The target is an OmpA-like domain-containing protein from Cytophagales.

Target sequence: MKRITLLALLSLICHLSFAQKYKAVRVSIYFGGGSYYIDAEQRQDIVKAIESIKDLSKYQISITSHTDNIGGKEYNEWLSKMRSEAVLKQLIENEIKKNKVLIKDFGQDNPLHDNDSHSGRIRNRRVDLLFSPLNM

Starting minibinder sequence: QMPEFTPEFMESFMPRFQEMMEQAERAASGDVEDPDDLDFNLNDPDDRRQYRQKMEIYREMLKKLNQ

Computed backbone of the complex, before any changes:
């Protein structure tokens, strides 16, 4: 019966940990027209996403904010910034440092959905919070 | 947090403010073919909060214009 040395076991454990696949986690937060308020249910979705991640140090965290096209460019740039700051506040309250978070505020630019329909505007009033593994 | 009230911001704000006022009037009058088409309903506490916020922005804009 061969004995596995402590160093060989530690090396195997280290290799298994390094080879472990980290999964991307995405949370989409939706807002009413002109709103940057995050309701309690969506705040819980953010907390659950954070709690699902065993080692946040292995992730890049990004916030991407959008608006519909009601209102002009300057207002919607400000609004998307307020939306991303509301999500950032939730991350900070859950012990995530601001300098770990990349933020892109699109305002009304690069809409993900059709702004000519009510349903498309609903889907554009959003922030996407993405936890992306640093080494995939 | 209050935005900077540049002329560009004020011009860009007005269409959102006007849409809010139109939606609130339609909701109050019951003149809506599909209630789910409204982005705004003053019976919703979150919508009341954003209404008050937009009214505050509008009021501060008026103060700046009267300087």
């Amino acid at each position: 019966m061969k004995r596995i040395t402590l160093l060989a076991l530690l090396s195997l454990i280290c290799h298994l940990s390094f080879a472990q696949k980290y999964k991307a986690v995405r949370v989409s937060i939706y807002f009413g027209g002109g709103s940057y308020y995050i309701d309690a249910e969506q705040r819980q979705d953010i907390v659950k996403a954070i709690e699902s991640i065993k080692d946040l140090s292995k992730y890049q965290i990004s916030i991407t904010s959008h608006t519909d096209n009601i209102g002009g460019k300057e207002y919607n740039e400000w609004l998307s910034k307020m939306r991303s700051e509301a999500v950032l506040k939730q991350l900070i309250e859950n012990e995530i440092k601001k300098n770990k978070v990349l933020i892109k505020d699109f305002g009304q630019d690069n809409p993900l959905h059709d702004n000519d329909s009510h349903s498309g505007r609903i889907r554009n009033r959003r922030v996407d919070l993405l936890f992306s593994p640093l080494n995939m | 947090q209050m935005p900077e009230f540049t002329p560009e911001f004020m011009e860009s704000f007005m269409p959102r403010f006007q849409e809010m006022m139109e939606q609130a009037e339609r909701a109050a009058s019951g003149d809506v073919e599909d209630p789910d088409d409204l982005d705004f309903n003053l019976n919703d506490p979150d919508d009341r909060r954003q209404y008050r916020q937009k009214m505050e922005i509008y009021r501060e804009m008026l103060k700046k214009l009267n300087q």

Every structure and every judgment about binding here comes from prediction, and none has been measured.

The first round makes the swap P15K in the binder's first helix, where Pro15 rests against the target's Gly71. The result is expected to be a much weaker binder than the starting design, which remains the parent sequence. The variant cannot be placed reliably on the target, so there are no contacts to explain the loss.

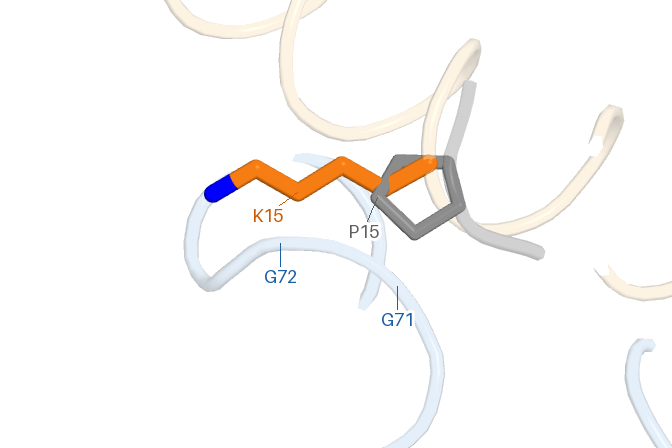
P15K beside the target's Gly71 and Gly72, with the old side chain in gray, the new one in orange and target residues in blue. In every panel, a dashed line is a polar contact in that particular model; the text goes by what most predictions agree on, which may be fewer bonds.

Next, F13N and R16P come together. The binder's Phe13 lies against target Tyr75, while its Arg16 touches Gly33, Gly34, Ile70 and Tyr75, forms a salt bridge with Asp68 and sits near the like-charged Arg125. The pair is computed to be strongly unfavorable, and no dependable complex emerges. Losing an aromatic contact and putting proline into a helix could each do harm, but their effects cannot be separated.

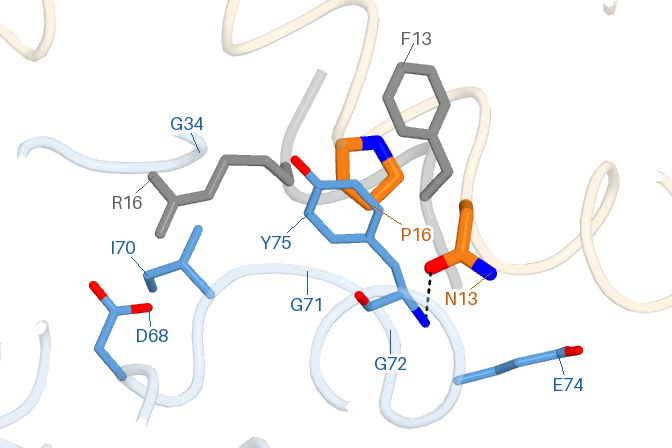
F13N and R16P with the target's Gly34, Asp68, Ile70 and Tyr75.

R16N changes only that arginine, with its salt bridge to target Asp68. This variant is expected to be a weaker binder, and its position on the target is uncertain. Asparagine may be too short and polar to cover the surface between the target's Ile70 and Tyr75.

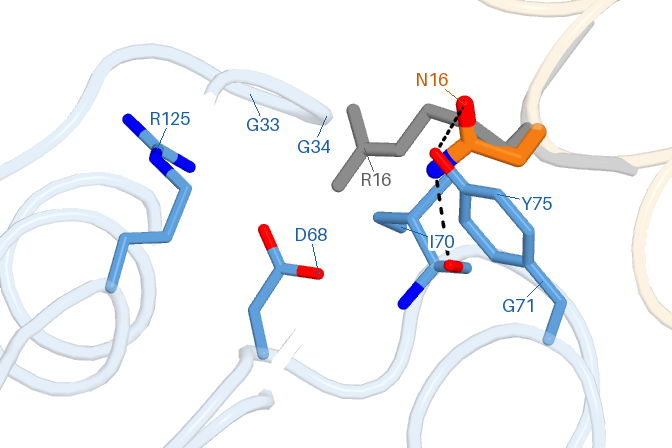
R16N among the target's Gly33, Gly34, Asp68, Ile70, Tyr75 and Arg125.

The following round combines P15K with E19Y. In the parent sequence, Pro15 meets target Gly71, and Glu19, one helical turn along, meets Ile70. The combination is computed to be favorable and becomes the parent sequence. Lys15 and Tyr19 keep those partners, and binder Asp39 gains a salt bridge with target Arg121. Binder Arg16 is no longer close to Arg125 or touching Gly34, and Asp46 leaves target Tyr37. Since P15K alone fared badly, Tyr19 probably makes the difference, perhaps because a ring suits the nonpolar Ile70 better than a carboxylate does.

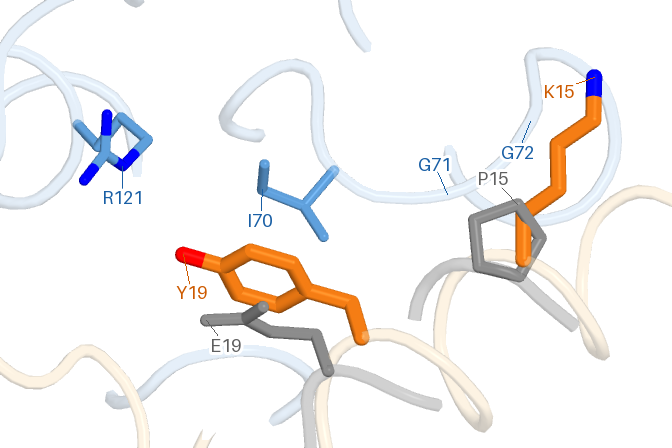
P15K and E19Y near the target's Ile70, Gly71, Gly72 and Arg121.

P3I alters the binder's opening loop, where proline leans on target Trp78. A weaker binder is expected. Ile3 still reaches Trp78, but binder Asp39 loses its salt bridge with target Arg125. Proline's rigid ring may hold the loop against the tryptophan better than isoleucine can.

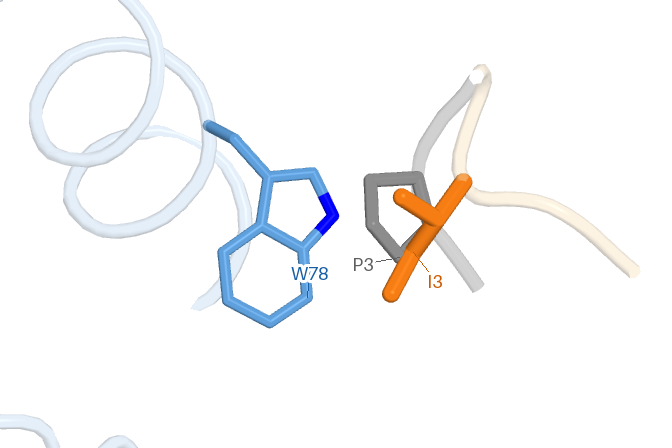
P3I next to the target's Trp78.

With Y19N, the binder's tyrosine on target Ile70 gives way to a small amide. The swap is computed to be unfavorable. Asn19 still touches Ile70, while binder Lys54 loses a hydrogen bond to the backbone of target Gly34. Both glutamate and asparagine thus seem poorer partners for Ile70 than a broad aromatic face.

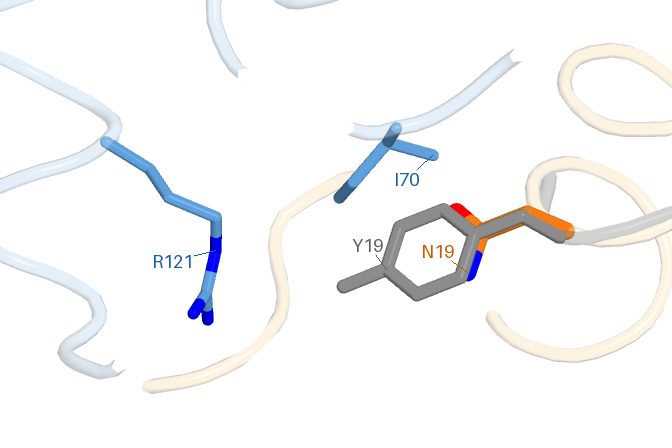
Y19N with the target's Ile70 and Arg121.

L38I falls in the loop between the binder's helices, where Leu38 only grazes target His118. The variant is expected to be a stronger binder, and the swap is carried forward. Ile38 has just as little contact with His118. Binder Asp37 loses its backbone hydrogen bond to His118, Asp39 loses its bridge to Arg121, and Arg16 again approaches target Arg125. These contacts do not explain the gain, though a beta-branched residue might change the loop's preferred shape.

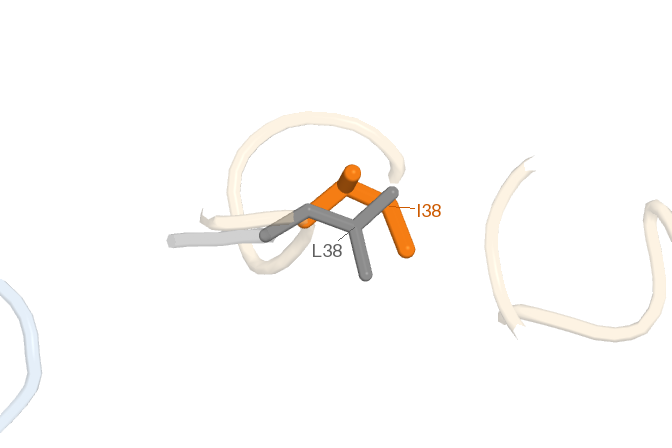
L38I, with no target residue near enough to be drawn.

In the second helix, Q50Y replaces a glutamine that lies against target Ser35 and forms hydrogen bonds with it, including one to its backbone. This change is computed to be unfavorable. Tyr50 touches the target's Gly32, Ser35 and Tyr37 but makes neither bond, suggesting that wider contact does not repay the lost polar pairing.

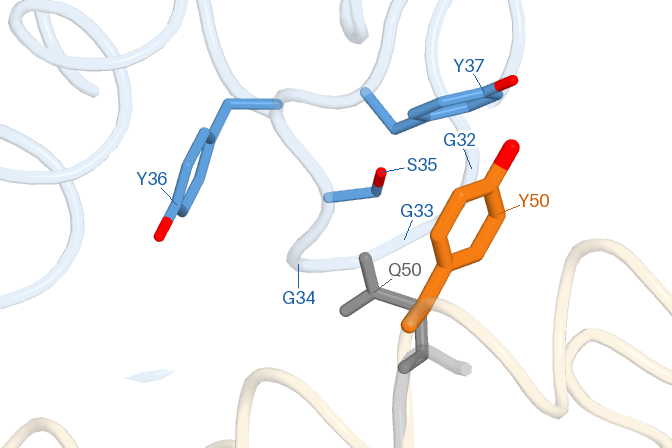
Q50Y along the target's stretch from Gly32 to Tyr37.

F13Y adds a hydroxyl to the binder ring that meets target Tyr75. The expectation is a much weaker binder. Tyr13 keeps the contact, and binder Gln1 now touches target Met82, so the contacts show no clear cause. One possibility is that the hydroxyl is buried without a hydrogen-bond partner.

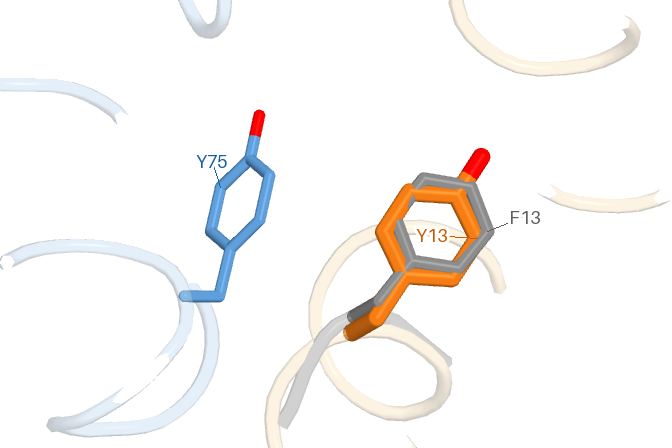
F13Y beside the target's Tyr75.

The next round pairs F9V with R16M. Binder Phe9 nestles among the target's Glu74, Tyr75 and Trp78, while Arg16 touches Ile70 and Tyr75, bridges to Asp68 and hydrogen-bonds to the backbone of Gly33. Together the swaps are computed to be highly unfavorable, leaving no trustworthy bound arrangement. Valine may underfill the space of Phe9, but neither swap is tested alone.

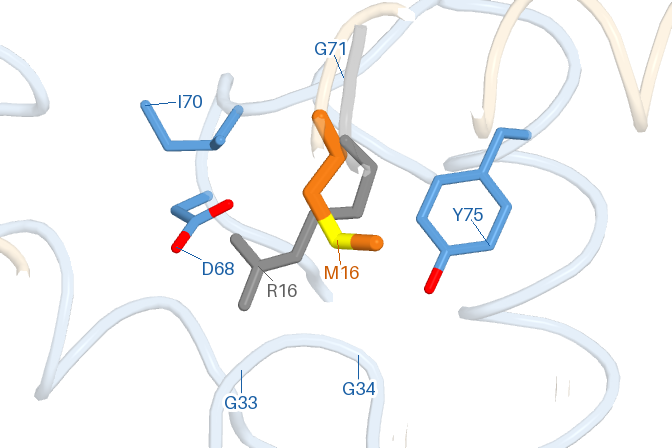
R16M amid the target's Gly33, Gly34, Asp68, Ile70 and Tyr75.

F9M puts a flexible nonpolar chain in place of the ring that touches the target's Glu74, Tyr75 and Trp78. This design is expected to be a far weaker binder, and the prediction settles on no reliable placement. Hydrophobicity alone seems insufficient here, and the two target rings may need a flat, rigid partner.

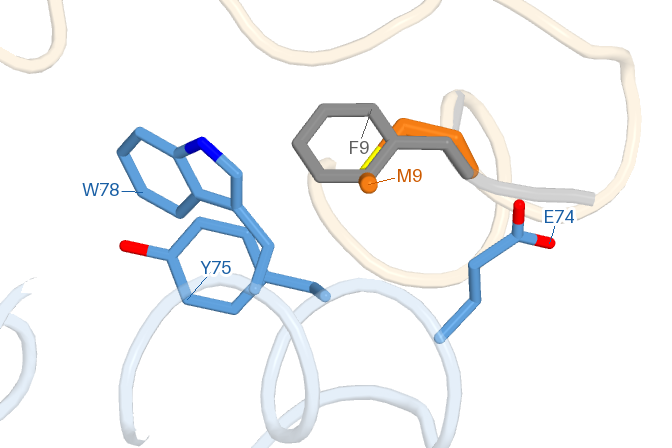
F9M with the target's Glu74, Tyr75 and Trp78.

Y19M and Q53I then change both helices at once. In the parent sequence, Tyr19 covers target Ile70, and Gln53 only brushes target Tyr36. The computed effect is strongly unfavorable, with no convincing complex to inspect. Removing the ring at position 19 could contribute, as could replacing a polar side chain at 53, but the round cannot apportion the loss.

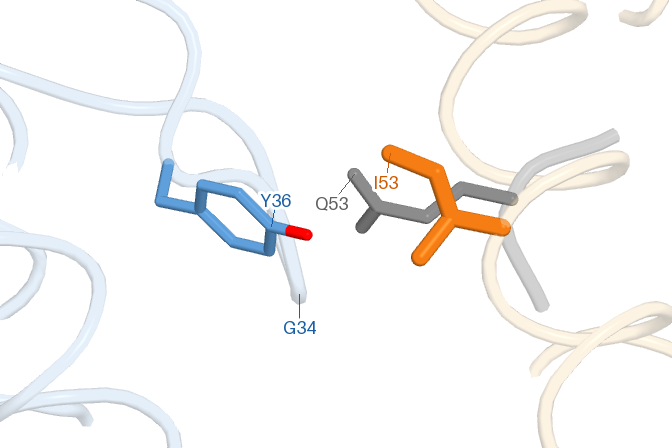
Q53I near the target's Gly34 and Tyr36.

R16F exchanges charge for an aromatic ring. The binder's arginine touches the target's Gly33, Ile70 and Tyr75, bonds to the Gly33 backbone and pairs with Asp68, while lying close to Arg125. The new design is expected to be a stronger binder and takes over as the parent sequence. Phe16 spreads across Gly33, Gly34, Ile70 and Tyr75. Elsewhere in the binder, Ser12 gains contact with Glu74 and Phe40 with Gly33, and Asp39 recovers its bridge to Arg121. Glycines leave backbone exposed for a ring to lie on, and that fit, with the repulsion from Arg125 gone, plausibly outweighs the lost polar bonds. Asparagine also removed the charge yet fared poorly, so coverage probably matters.

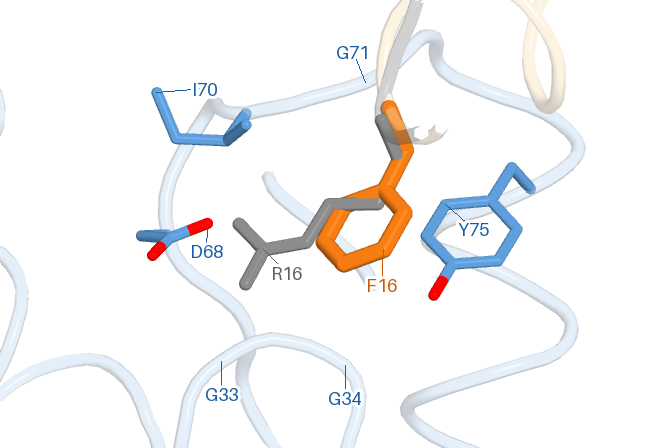
R16F among the target's Gly33, Gly34, Asp68, Ile70 and Tyr75.

F9N places a small polar residue where the binder's phenylalanine meets Glu74, Tyr75 and Trp78. It is computed to be very unfavorable. Asn9 retains only Glu74, and although binder Gln1 picks up target Met82, Asp36 loses its backbone bond to His118, Gln50 its contact with Gly34 and Lys54 its contact with Tyr75. Letting go of both target rings appears to loosen distant parts of the interface too.

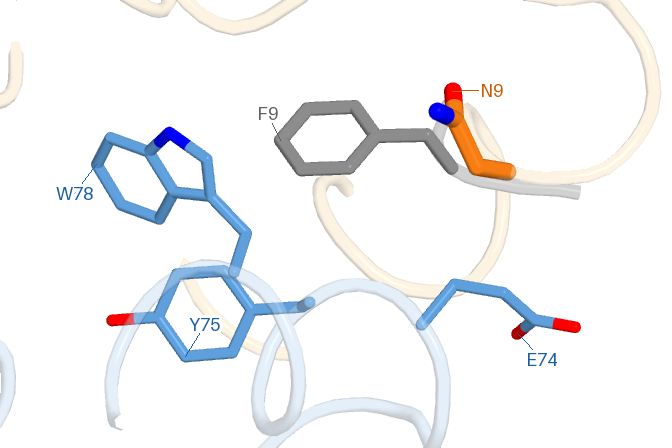
F9N facing the target's Glu74, Tyr75 and Trp78.

F9G removes that same side chain from the target's Glu74, Tyr75 and Trp78 altogether. The variant is expected to be a weaker binder. Gly9 makes only a backbone hydrogen bond to Glu74, and binder Phe40 parts from target Gly33. The missing ring is again the likely cost, though the contacts do not settle why glycine is less damaging than methionine or asparagine.

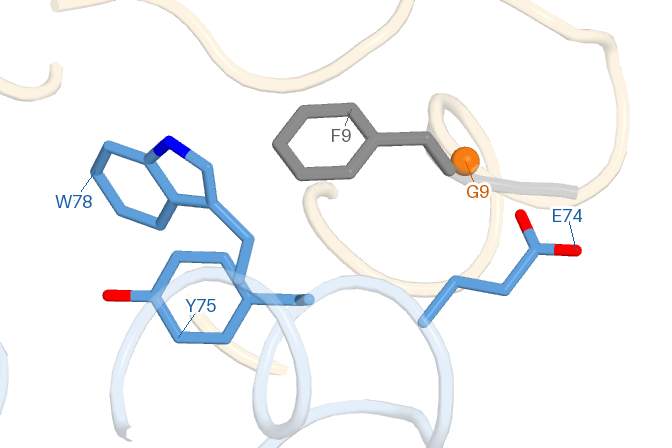
F9G alongside the target's Glu74, Tyr75 and Trp78.

F13L and F16D replace two binder rings that share target Tyr75, with Phe16 also covering Gly33, Gly34 and Ile70. This pair is computed to be strongly unfavorable and yields no reliable binding geometry. Aspartate would bring negative charge to a largely nonpolar patch near target Asp68, and leucine may fit Tyr75 less well; either or both could be responsible.

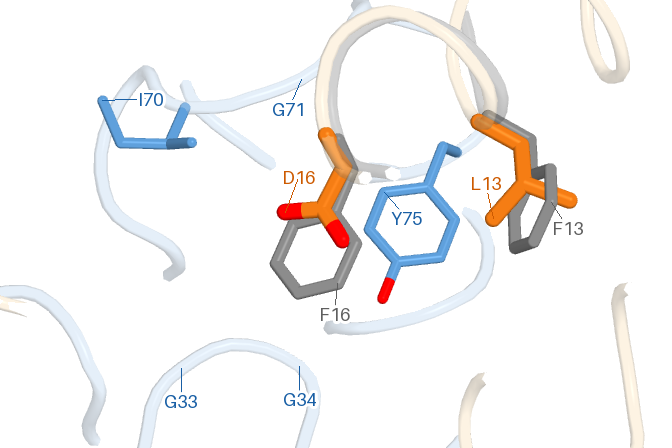
F13L and F16D with the target's Gly33, Gly34, Ile70 and Tyr75.

The best design carries P15K, E19Y, L38I and R16F. It is expected to be a much stronger binder than the starting design, and its interface is predicted with confidence.

Final sequence: QMPEFTPEFMESFMKFFQYMMEQAERAASGDVEDPDDIDFNLNDPDDRRQYRQKMEIYREMLKKLNQ

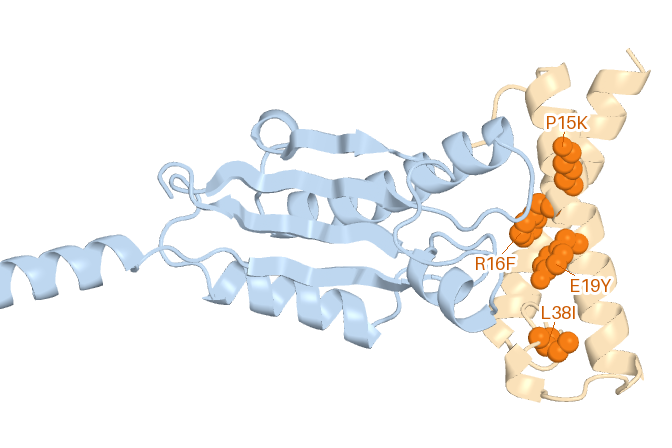
The whole final complex, with the target in pale blue, the binder in pale orange and side chains that differ from the start as orange spheres.

For this target, the predictions favor an aromatic face on the binder's first helix: Phe9 against Glu74, Tyr75 and Trp78, Phe13 against Tyr75, Phe16 across Gly33, Gly34, Ile70 and Tyr75, and Tyr19 on Ile70. They also prefer proline at position 3, isoleucine at 38 and a hydrogen-bonding glutamine at 50. Binder Ser12, Asp36, Asp39, Gln53 and Lys54 supply further modelled polar contacts, though none is tested alone, and Lys15 is supported only in company with Tyr19. The predictions disfavor smaller or flexible replacements at position 9, an added hydroxyl at 13, short polar side chains at 16 or 19, and trading the hydrogen bonds at 50 for bulk.